Engineer: The target is RNA pyrophosphohydrolase from Francisella philomiragia subsp. philomiragia. The site spans strands, loops and helices, mixing basic and hydrophobic side chains.

The target sequence is: MIDKSGYRANVAIVLLNRQDRVFWGQRKSRTSWQFPQGGVATGETPLQAMYRELYEEVGLRPHDVEVIASTRDWFKYDIPDSLVRSREPVCIGQKQKWFLLRLKTSESNINLEANDSPEFDNWRWVSYWYPINHVVYFKQDVYRRALTYFKEYIN

The starting 94-residue minibinder is: DDDVEDENDSEEVKEFRRLMRGVFFYLSGQRPVRGNVSVSLRDLQSYMRRNFPGLPEYNVFINDVPFFFNDIDPDDNTVTFAEILALYRDKLAQ

A model of the two together, with the target as the first chain:
């Protein structure tokens, strides 16, 4: 869903374990890793989208996690002008609501095959700051913003 | 007469463009390969993996292209010649 300003609405999840390490998922290509994320559907709130994506991509249900924090404002990132496609509706970037979660049940509840079309085919816990320099280059700034914002809520 | 050339392109960009022109010609069958020629992202990724396994840096970059466009245009699984060159230039400018 693209808003009137041309931004596609999206949610992203920072999932902590008990040692404050973060969930890091390997996409099906086996060469790219990211946090769980997905689009906000028509008629869906960001919170509803977050729980849907958590189940679809990680196999966790609301009772498996505690919501520690969420971003109040949209974090936006723009597409370079030369890469903007002219086909309607025109998308000029993404806007994201970020959620900080803690796993409250066993990590054995993580199930990457909760639906028929898995986003991830592997996962691991990594240190909190690790993703900033290991996500695809055009997401590094928004990851830095989100992880920096959330750090205050952890300690 | 190439609509994708930039006189300021580095040798790295020129080498990548040369390779990609051949790849886009093979996958599309179109001659000359202009900037608006498009190919399937799946076909591009598969072709590079099968035919150029000795170019790991190009294959890593090509594997990331679908993730860029899936975030922006999830219903379109294609990329144009101009687009992949623009994305490669952007990556190198980091």
């Amino acid at each position: 869903m693209i808003d009137k300003s041309g931004y596609r609405a999206n949610v992203a999840i920072v999932l902590l374990n008990r040692q404050d390490r973060v969930f890091w998922g390997q996409r099906k290509s086996r060469t790219s890793w990211q946090f769980p994320q997905g689009g906000v559907a028509t008629g869906e709130t960001p919170l509803q989208a977050m729980y849907r994506e958590l189940y679809e991509e990680v196999g966790l249900r609301p009772h498996d996690v505690e919501v520690i924090a969420s971003t109040r404002d949209w974090f936006k990132y723009d597409i370079p002008d030369s890469l903007v496609r002219s086909r309607e509706p025109v998308c000029i970037g993404q806007k994201q609501k970020w959620f900080l979660l803690r796993l409250k049940t066993s990590e054995s509840n993580i199930n990457l095959e909760a639906n028929d079309s898995p986003e991830f085919d592997n996962w691991r816990w990594v240190s909190y700051w690790y993703p900033i320099n290991h996500v695809v280059y055009f997401k590094q700034d928004v990851y830095r913003r989100a992880l920096t914002y959330f750090k205050e809520y952890i300690n | 007469d190439d609509d994708v050339e930039d006189e300021n392109d580095s040798e790295e960009v020129k080498e990548f463009r040369r390779l990609m022109r051949g790849v886009f010609f093979y996958l599309s069958g179109q001659r000359p390969v202009r900037g608006n020629v498009s190919v399937s992202l799946r076909d591009l990724q598969s072709y590079m993996r099968r035919n150029f396994p000795g170019l790991p840096e190009y294959n890593v970059f090509i594997n990331d292209v679908p993730f860029f466009f899936n975030d922006i245009d999830p219903d379109d699984n294609t990329v144009t010649f101009a687009e992949i060159l623009a994305l490669y230039r952007d990556k190198l400018a980091q």

Analyst: Every structure here, and every gain, loss or tie in binding, is a computational estimate rather than a measurement.

Engineer: In binder helix 4, E83 forms a salt bridge with target R85, and L87 rests against target L83 and Y137. Does E83P with L87P reduce affinity?

Analyst: Yes, predicted affinity falls, so the starting design remains the current lead. No reliable bound arrangement emerges. Proline lacks a backbone amide hydrogen, so two probably disrupt the helix.

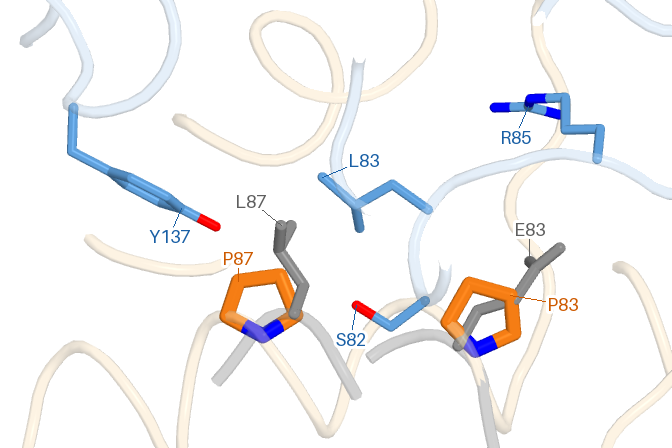
E83P and L87P near target L83, R85 and Y137, with old side chains gray, new ones orange and target residues blue. These views use one predicted model apiece and draw its polar contacts as dashes; the text goes by what most predictions agree on, which may be fewer bonds.

Engineer: In binder helix 3, N63 grazes target T31 and N70 has no steady partner. Would N63D with N70D leave binding unaffected?

Analyst: No, predicted binding rises, and this candidate becomes the current lead. Binder D70 forms a salt bridge with target R27, while D63 only brushes target R30 and T31. The added charge plausibly suits these arginines, though neither mutation is isolated.

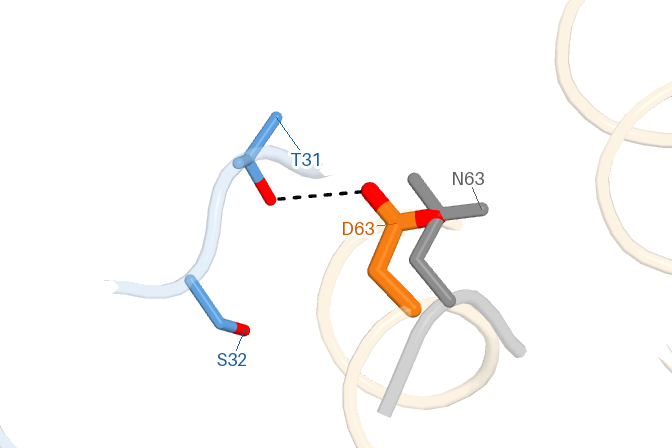
N63D beside target T31 and S32.

Engineer: After D70Q, which replaces that partner of target R27, how well does the binder bind?

Analyst: Less well, by prediction, so D70 stays. Glutamine still hydrogen-bonds to target R27, suggesting that the charge supplies something a neutral amide cannot.

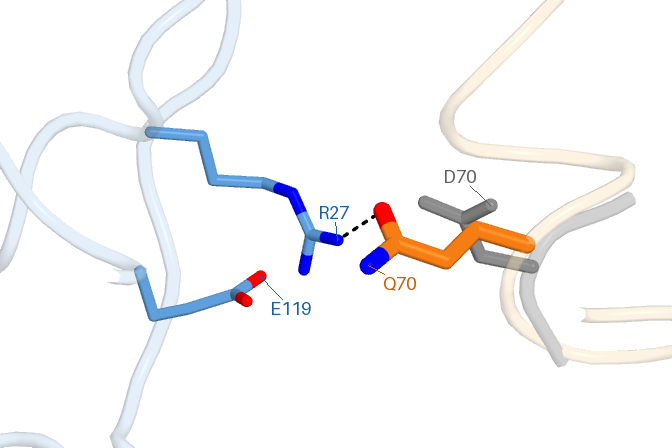
D70Q with target R27 and E119.

Engineer: Binder F67 in helix 3 lies against target R27, R30 and S32, while D90 in helix 4 skims target P80 and Y137. What consequence does F67Q with D90W have?

Analyst: Predicted binding becomes much stronger, and both carry forward. Binder Q67 contacts target R27, V136 and F138, and W90 covers target P80, L83, Y137 and F138. Binder F61 also reaches target Y137. Tryptophan probably suits that hydrophobic patch better than aspartate, but the gain belongs to the pair.

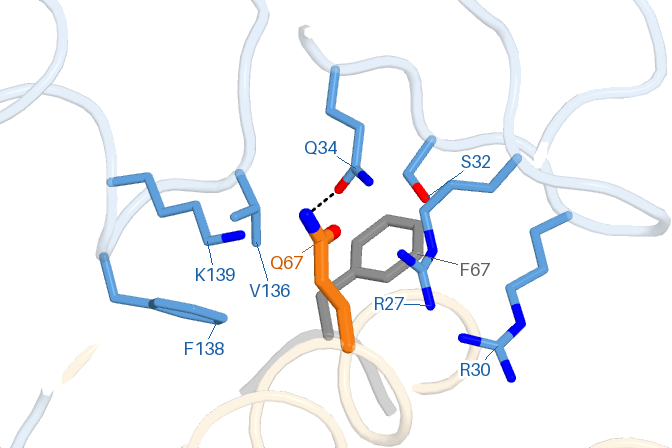
F67Q among target R27, R30, S32, V136 and F138.

Engineer: Binder D71 in helix 3 hydrogen-bonds to target Y77 and Q94 and pairs with target K139, while W90 covers that patch. True or false: D71Y with W90V would outperform the current lead.

Analyst: False, it is predicted to underperform badly. Binder Y71 lies against target Y77, Q94 and F138 without the side-chain hydrogen bonds or salt bridge, and V90 reaches only target P80. Both polar and hydrophobic losses may contribute.

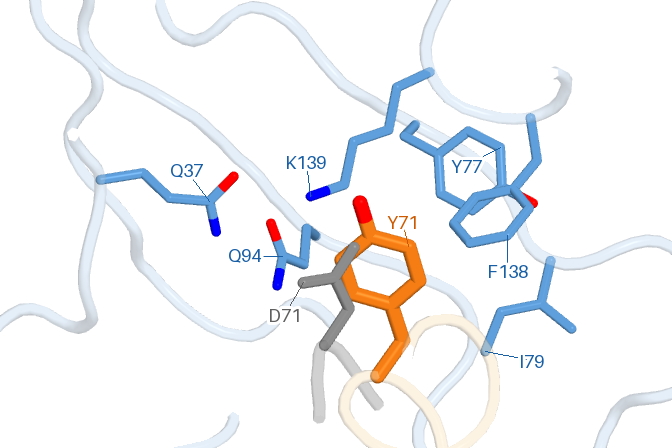
D71Y among target Y77, Q94, F138 and K139.

Engineer: Binder P74, in the loop after helix 3, touches target R8. Is it correct that P74Y outperforms the current lead?

Analyst: Incorrect; modelled binding is far weaker. The tyrosine contacts target R85 and C91 instead, hydrogen-bonding to their backbones, while binder D71 loses its backbone hydrogen bond to target R8. The large ring seems to gain its contacts by shifting the surrounding interface.

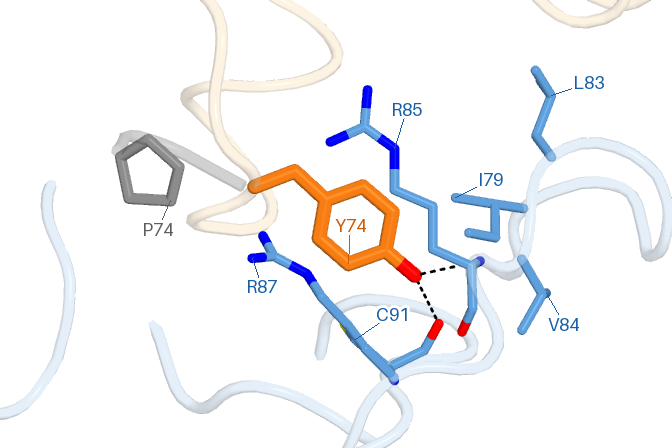
P74Y near target R85 and C91, with the old binder laid onto the new pose.

Engineer: In binder helix 3, P66 touches target R30, and Q67 touches target R27, V136 and F138. Does P66Y with Q67D reduce affinity?

Analyst: No, it raises predicted affinity, and both join the current lead. Binder Y66 stays against target R30, while D67 forms salt bridges with target R27 and R30 and a hydrogen bond to target S32. Binder D63 gains hydrogen bonds to target T31. Better charge matching and removing a helical proline could each help.

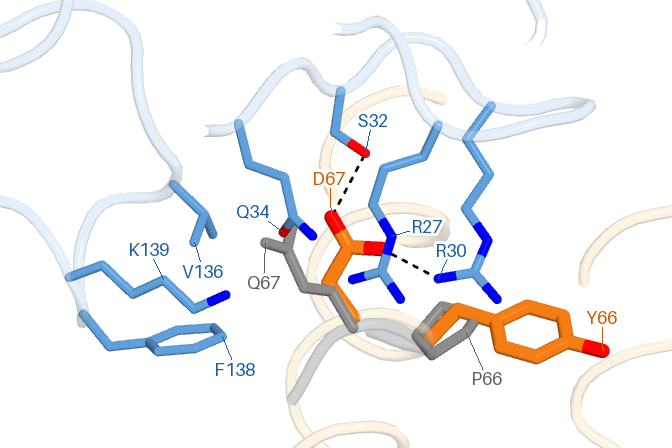
Q67D and P66Y with target R27, R30 and S32.

Engineer: Binder D71 now hydrogen-bonds to target Q37 and Y77 and still pairs with target K139. Would D71Y alone leave binding unaffected?

Analyst: No, computed binding drops sharply. Tyrosine contacts target Y77, F138 and K139 and hydrogen-bonds to target Q94 and Q96, but the salt bridge and the bonds to target Q37 and Y77 disappear. With binder W90 intact this time, the loss suggests this spot needs a compact carboxylate.

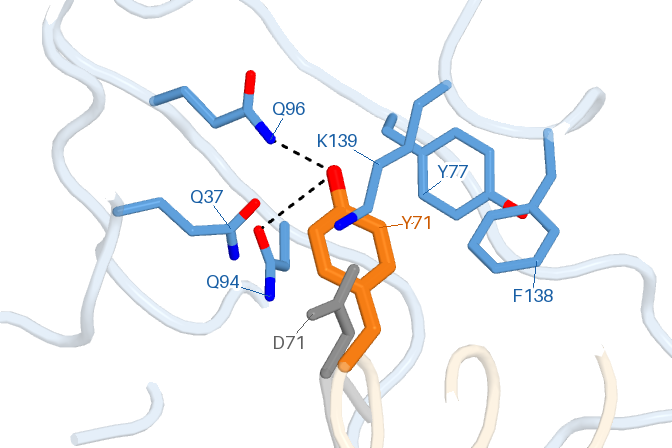
D71Y with target Q37, Y77, Q94, Q96 and K139.

Engineer: Binder loop residue D73 forms salt bridges with target R85 and R87. After D73Y, how well does it bind?

Analyst: Better than before, by prediction, so Y73 enters the current lead. It leans on target R85 and hydrogen-bonds to the backbone of target L83 and R85. Binder I72 also gains contact with target Y77, and binder W90 with target I79. A closer fit apparently outweighs two salt bridges.

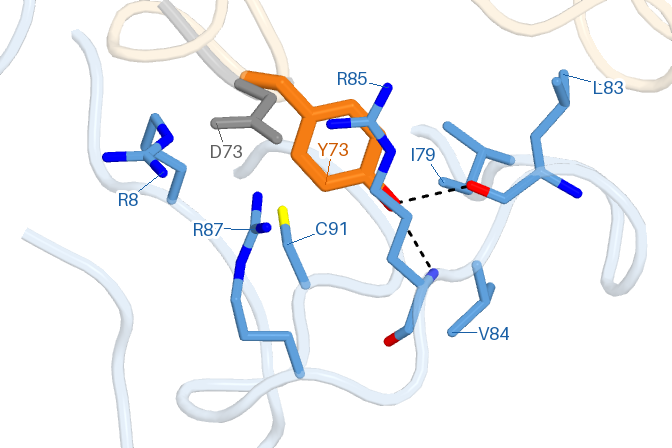
D73Y beside target L83, R85 and R87.

Engineer: Binder P74 still touches target R8. What consequence does P74W have?

Analyst: Predicted binding becomes weaker. Tryptophan keeps that contact, but binder D71 loses its hydrogen bond to target Y77 and its packing against target Q94, despite gaining a salt bridge with target R27. As with tyrosine, bulk here may unsettle binder D71.

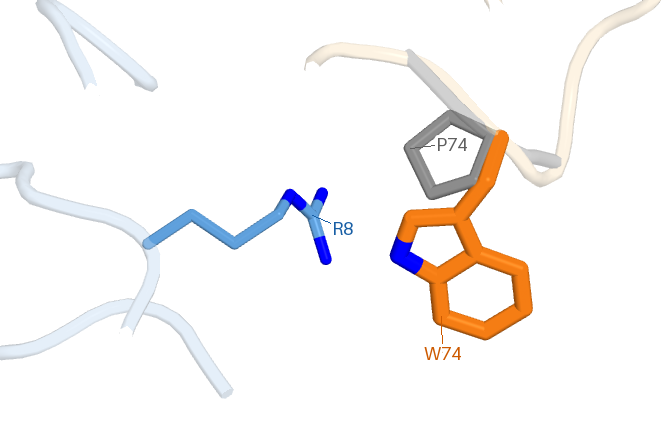
P74W beside target R8.

Engineer: Binder L87 touches target L83 and makes a backbone hydrogen bond to target Y137. True or false: L87I would outperform the current lead.

Analyst: False, the two are predicted to roughly tie, and leucine stays. Isoleucine keeps both contacts, probably because it is similar in size and equally nonpolar.

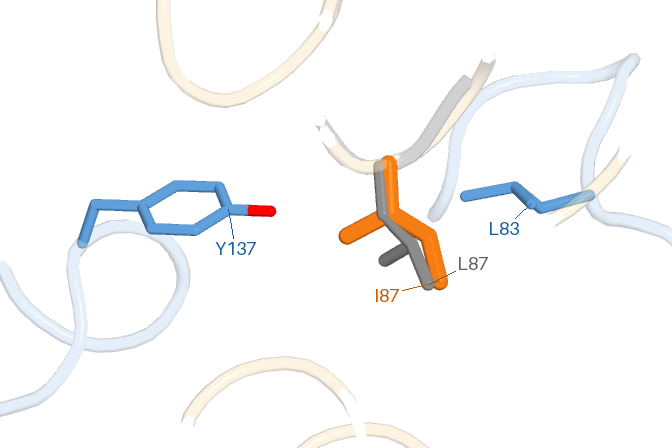
L87I with target L83 and Y137.

Engineer: Binder L87 has those same partners, and W90 spans target I79, P80, L83, Y137 and F138. Is it correct that L87R with W90D outperforms the current lead?

Analyst: Incorrect; it is expected to bind far less well. The new arginine hydrogen-bonds to target Y137 but leaves target L83, and the aspartate scarcely reaches target P80 and S82. Charged groups probably cover this hydrophobic surface poorly, though their separate effects are unknown.

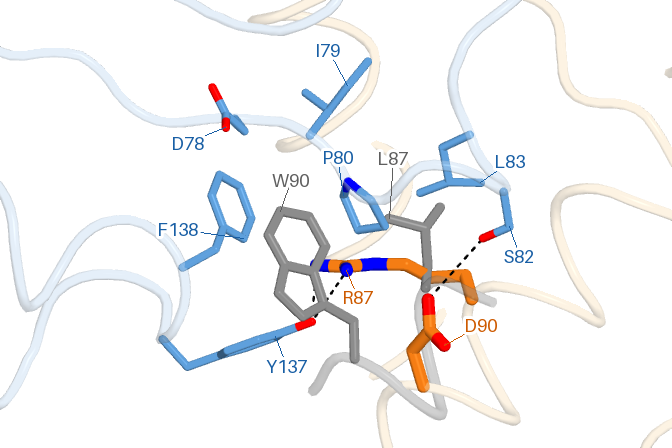
W90D and L87R near target P80, L83, Y137 and F138.

Engineer: Binder Y73 lies against target R85 and bonds to the backbone of target L83 and R85. Does Y73E reduce affinity?

Analyst: Yes, it reduces computed affinity. Glutamate still touches target R85 but makes neither hydrogen bond. Both acids trail tyrosine here, so reaching the backbone seems more useful than matching charge.

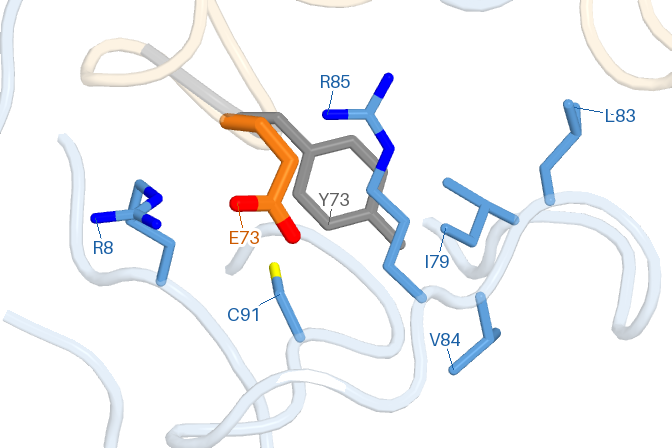
Y73E near target L83, V84 and R85.

Engineer: Binder P74 contacts target R8, and T78 in strand 2 makes a backbone hydrogen bond to target R85. Would P74V with T78D leave binding unaffected?

Analyst: Yes, predicted binding is essentially unaffected, and neither is kept. Both contacts persist. Valine is presumably small enough to fit, and a backbone bond need not depend on the side chain.

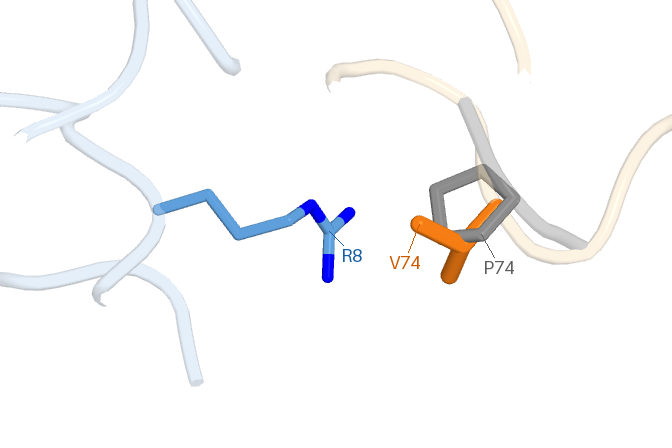
P74V beside target R8.

Engineer: Binder D63 touches target R30 and hydrogen-bonds to target T31, while L87 meets target L83 and Y137. After D63Y with L87M, how well does it bind?

Analyst: About as well as before, by prediction, so the current lead stands. Methionine preserves leucine's contacts. Tyrosine rests against target R30 and T31 without the hydrogen bonds, and binder R49 loses its bond to the backbone of target S29. Those bonds may matter little, or new packing may compensate.

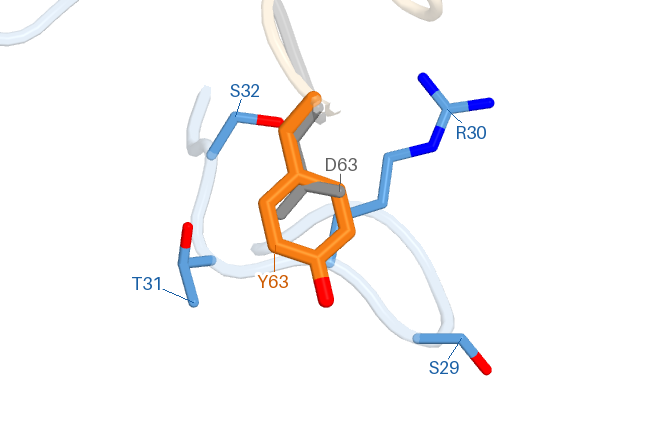
D63Y near target S29, R30 and T31.

Engineer: Binder E83 touches target L83 and pairs with target R85, while W90 covers the hydrophobic patch. What consequence does E83Y with W90L have?

Analyst: Modelled binding becomes much weaker. Binder Y83 hydrogen-bonds to the backbone of target L83 but has no salt bridge, and L90 reaches only target P80. Binder F68 and A86 also lose contact with target L83. Leucine may be too small for the patch, although either mutation could be responsible.

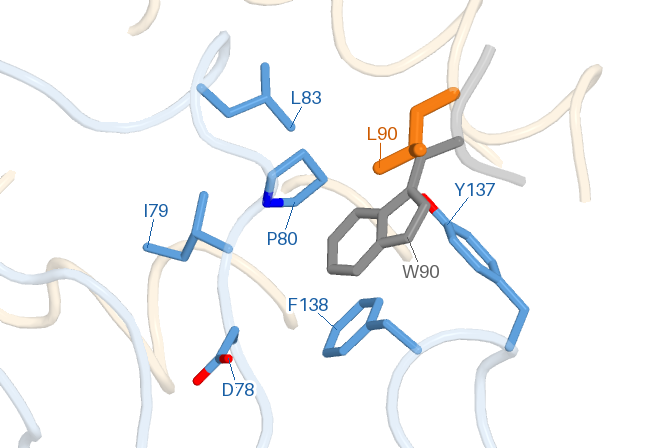
W90L among target I79, P80, L83, Y137 and F138.

Engineer: Which candidate is best overall?

Analyst: The one carrying N63D, P66Y, F67D, N70D, D73Y and D90W relative to the start. It is predicted to bind far better than the starting design, with a confidently modelled interface.

Its sequence is: DDDVEDENDSEEVKEFRRLMRGVFFYLSGQRPVRGNVSVSLRDLQSYMRRNFPGLPEYNVFIDDVYDFFDDIYPDDNTVTFAEILALYRWKLAQ

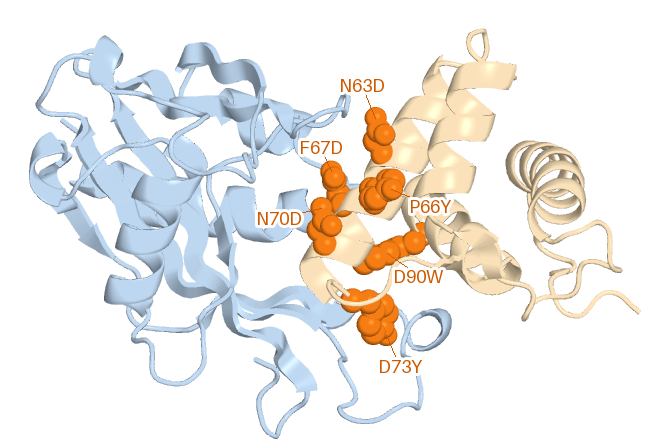
The whole final complex, with the target pale blue, the binder pale orange and side chains that differ from the start as orange spheres.

Engineer: What does this target want from a binder?

Analyst: The predictions favor acids along binder helix 3: D67 and D70 facing target R27 and R30, and especially D71 meeting target Q37, Y77 and K139. In the following loop they favor Y73, which reaches the target's backbone. On helix 4 they favor a broad aromatic, W90, covering the hydrophobic patch alongside binder F68 and L87. Single mutations support the choices at binder positions 70, 71 and 73, whereas those at 67 and 90 rest on paired changes.

Binder position 87 appears to accept leucine, isoleucine or methionine, position 74 proline or valine, and position 63 looks tolerant. The predictions argue against prolines in helix 4, large rings at 71 or 74, a neutral amide at 70, acids at 73, and probably smaller or charged side chains at 90.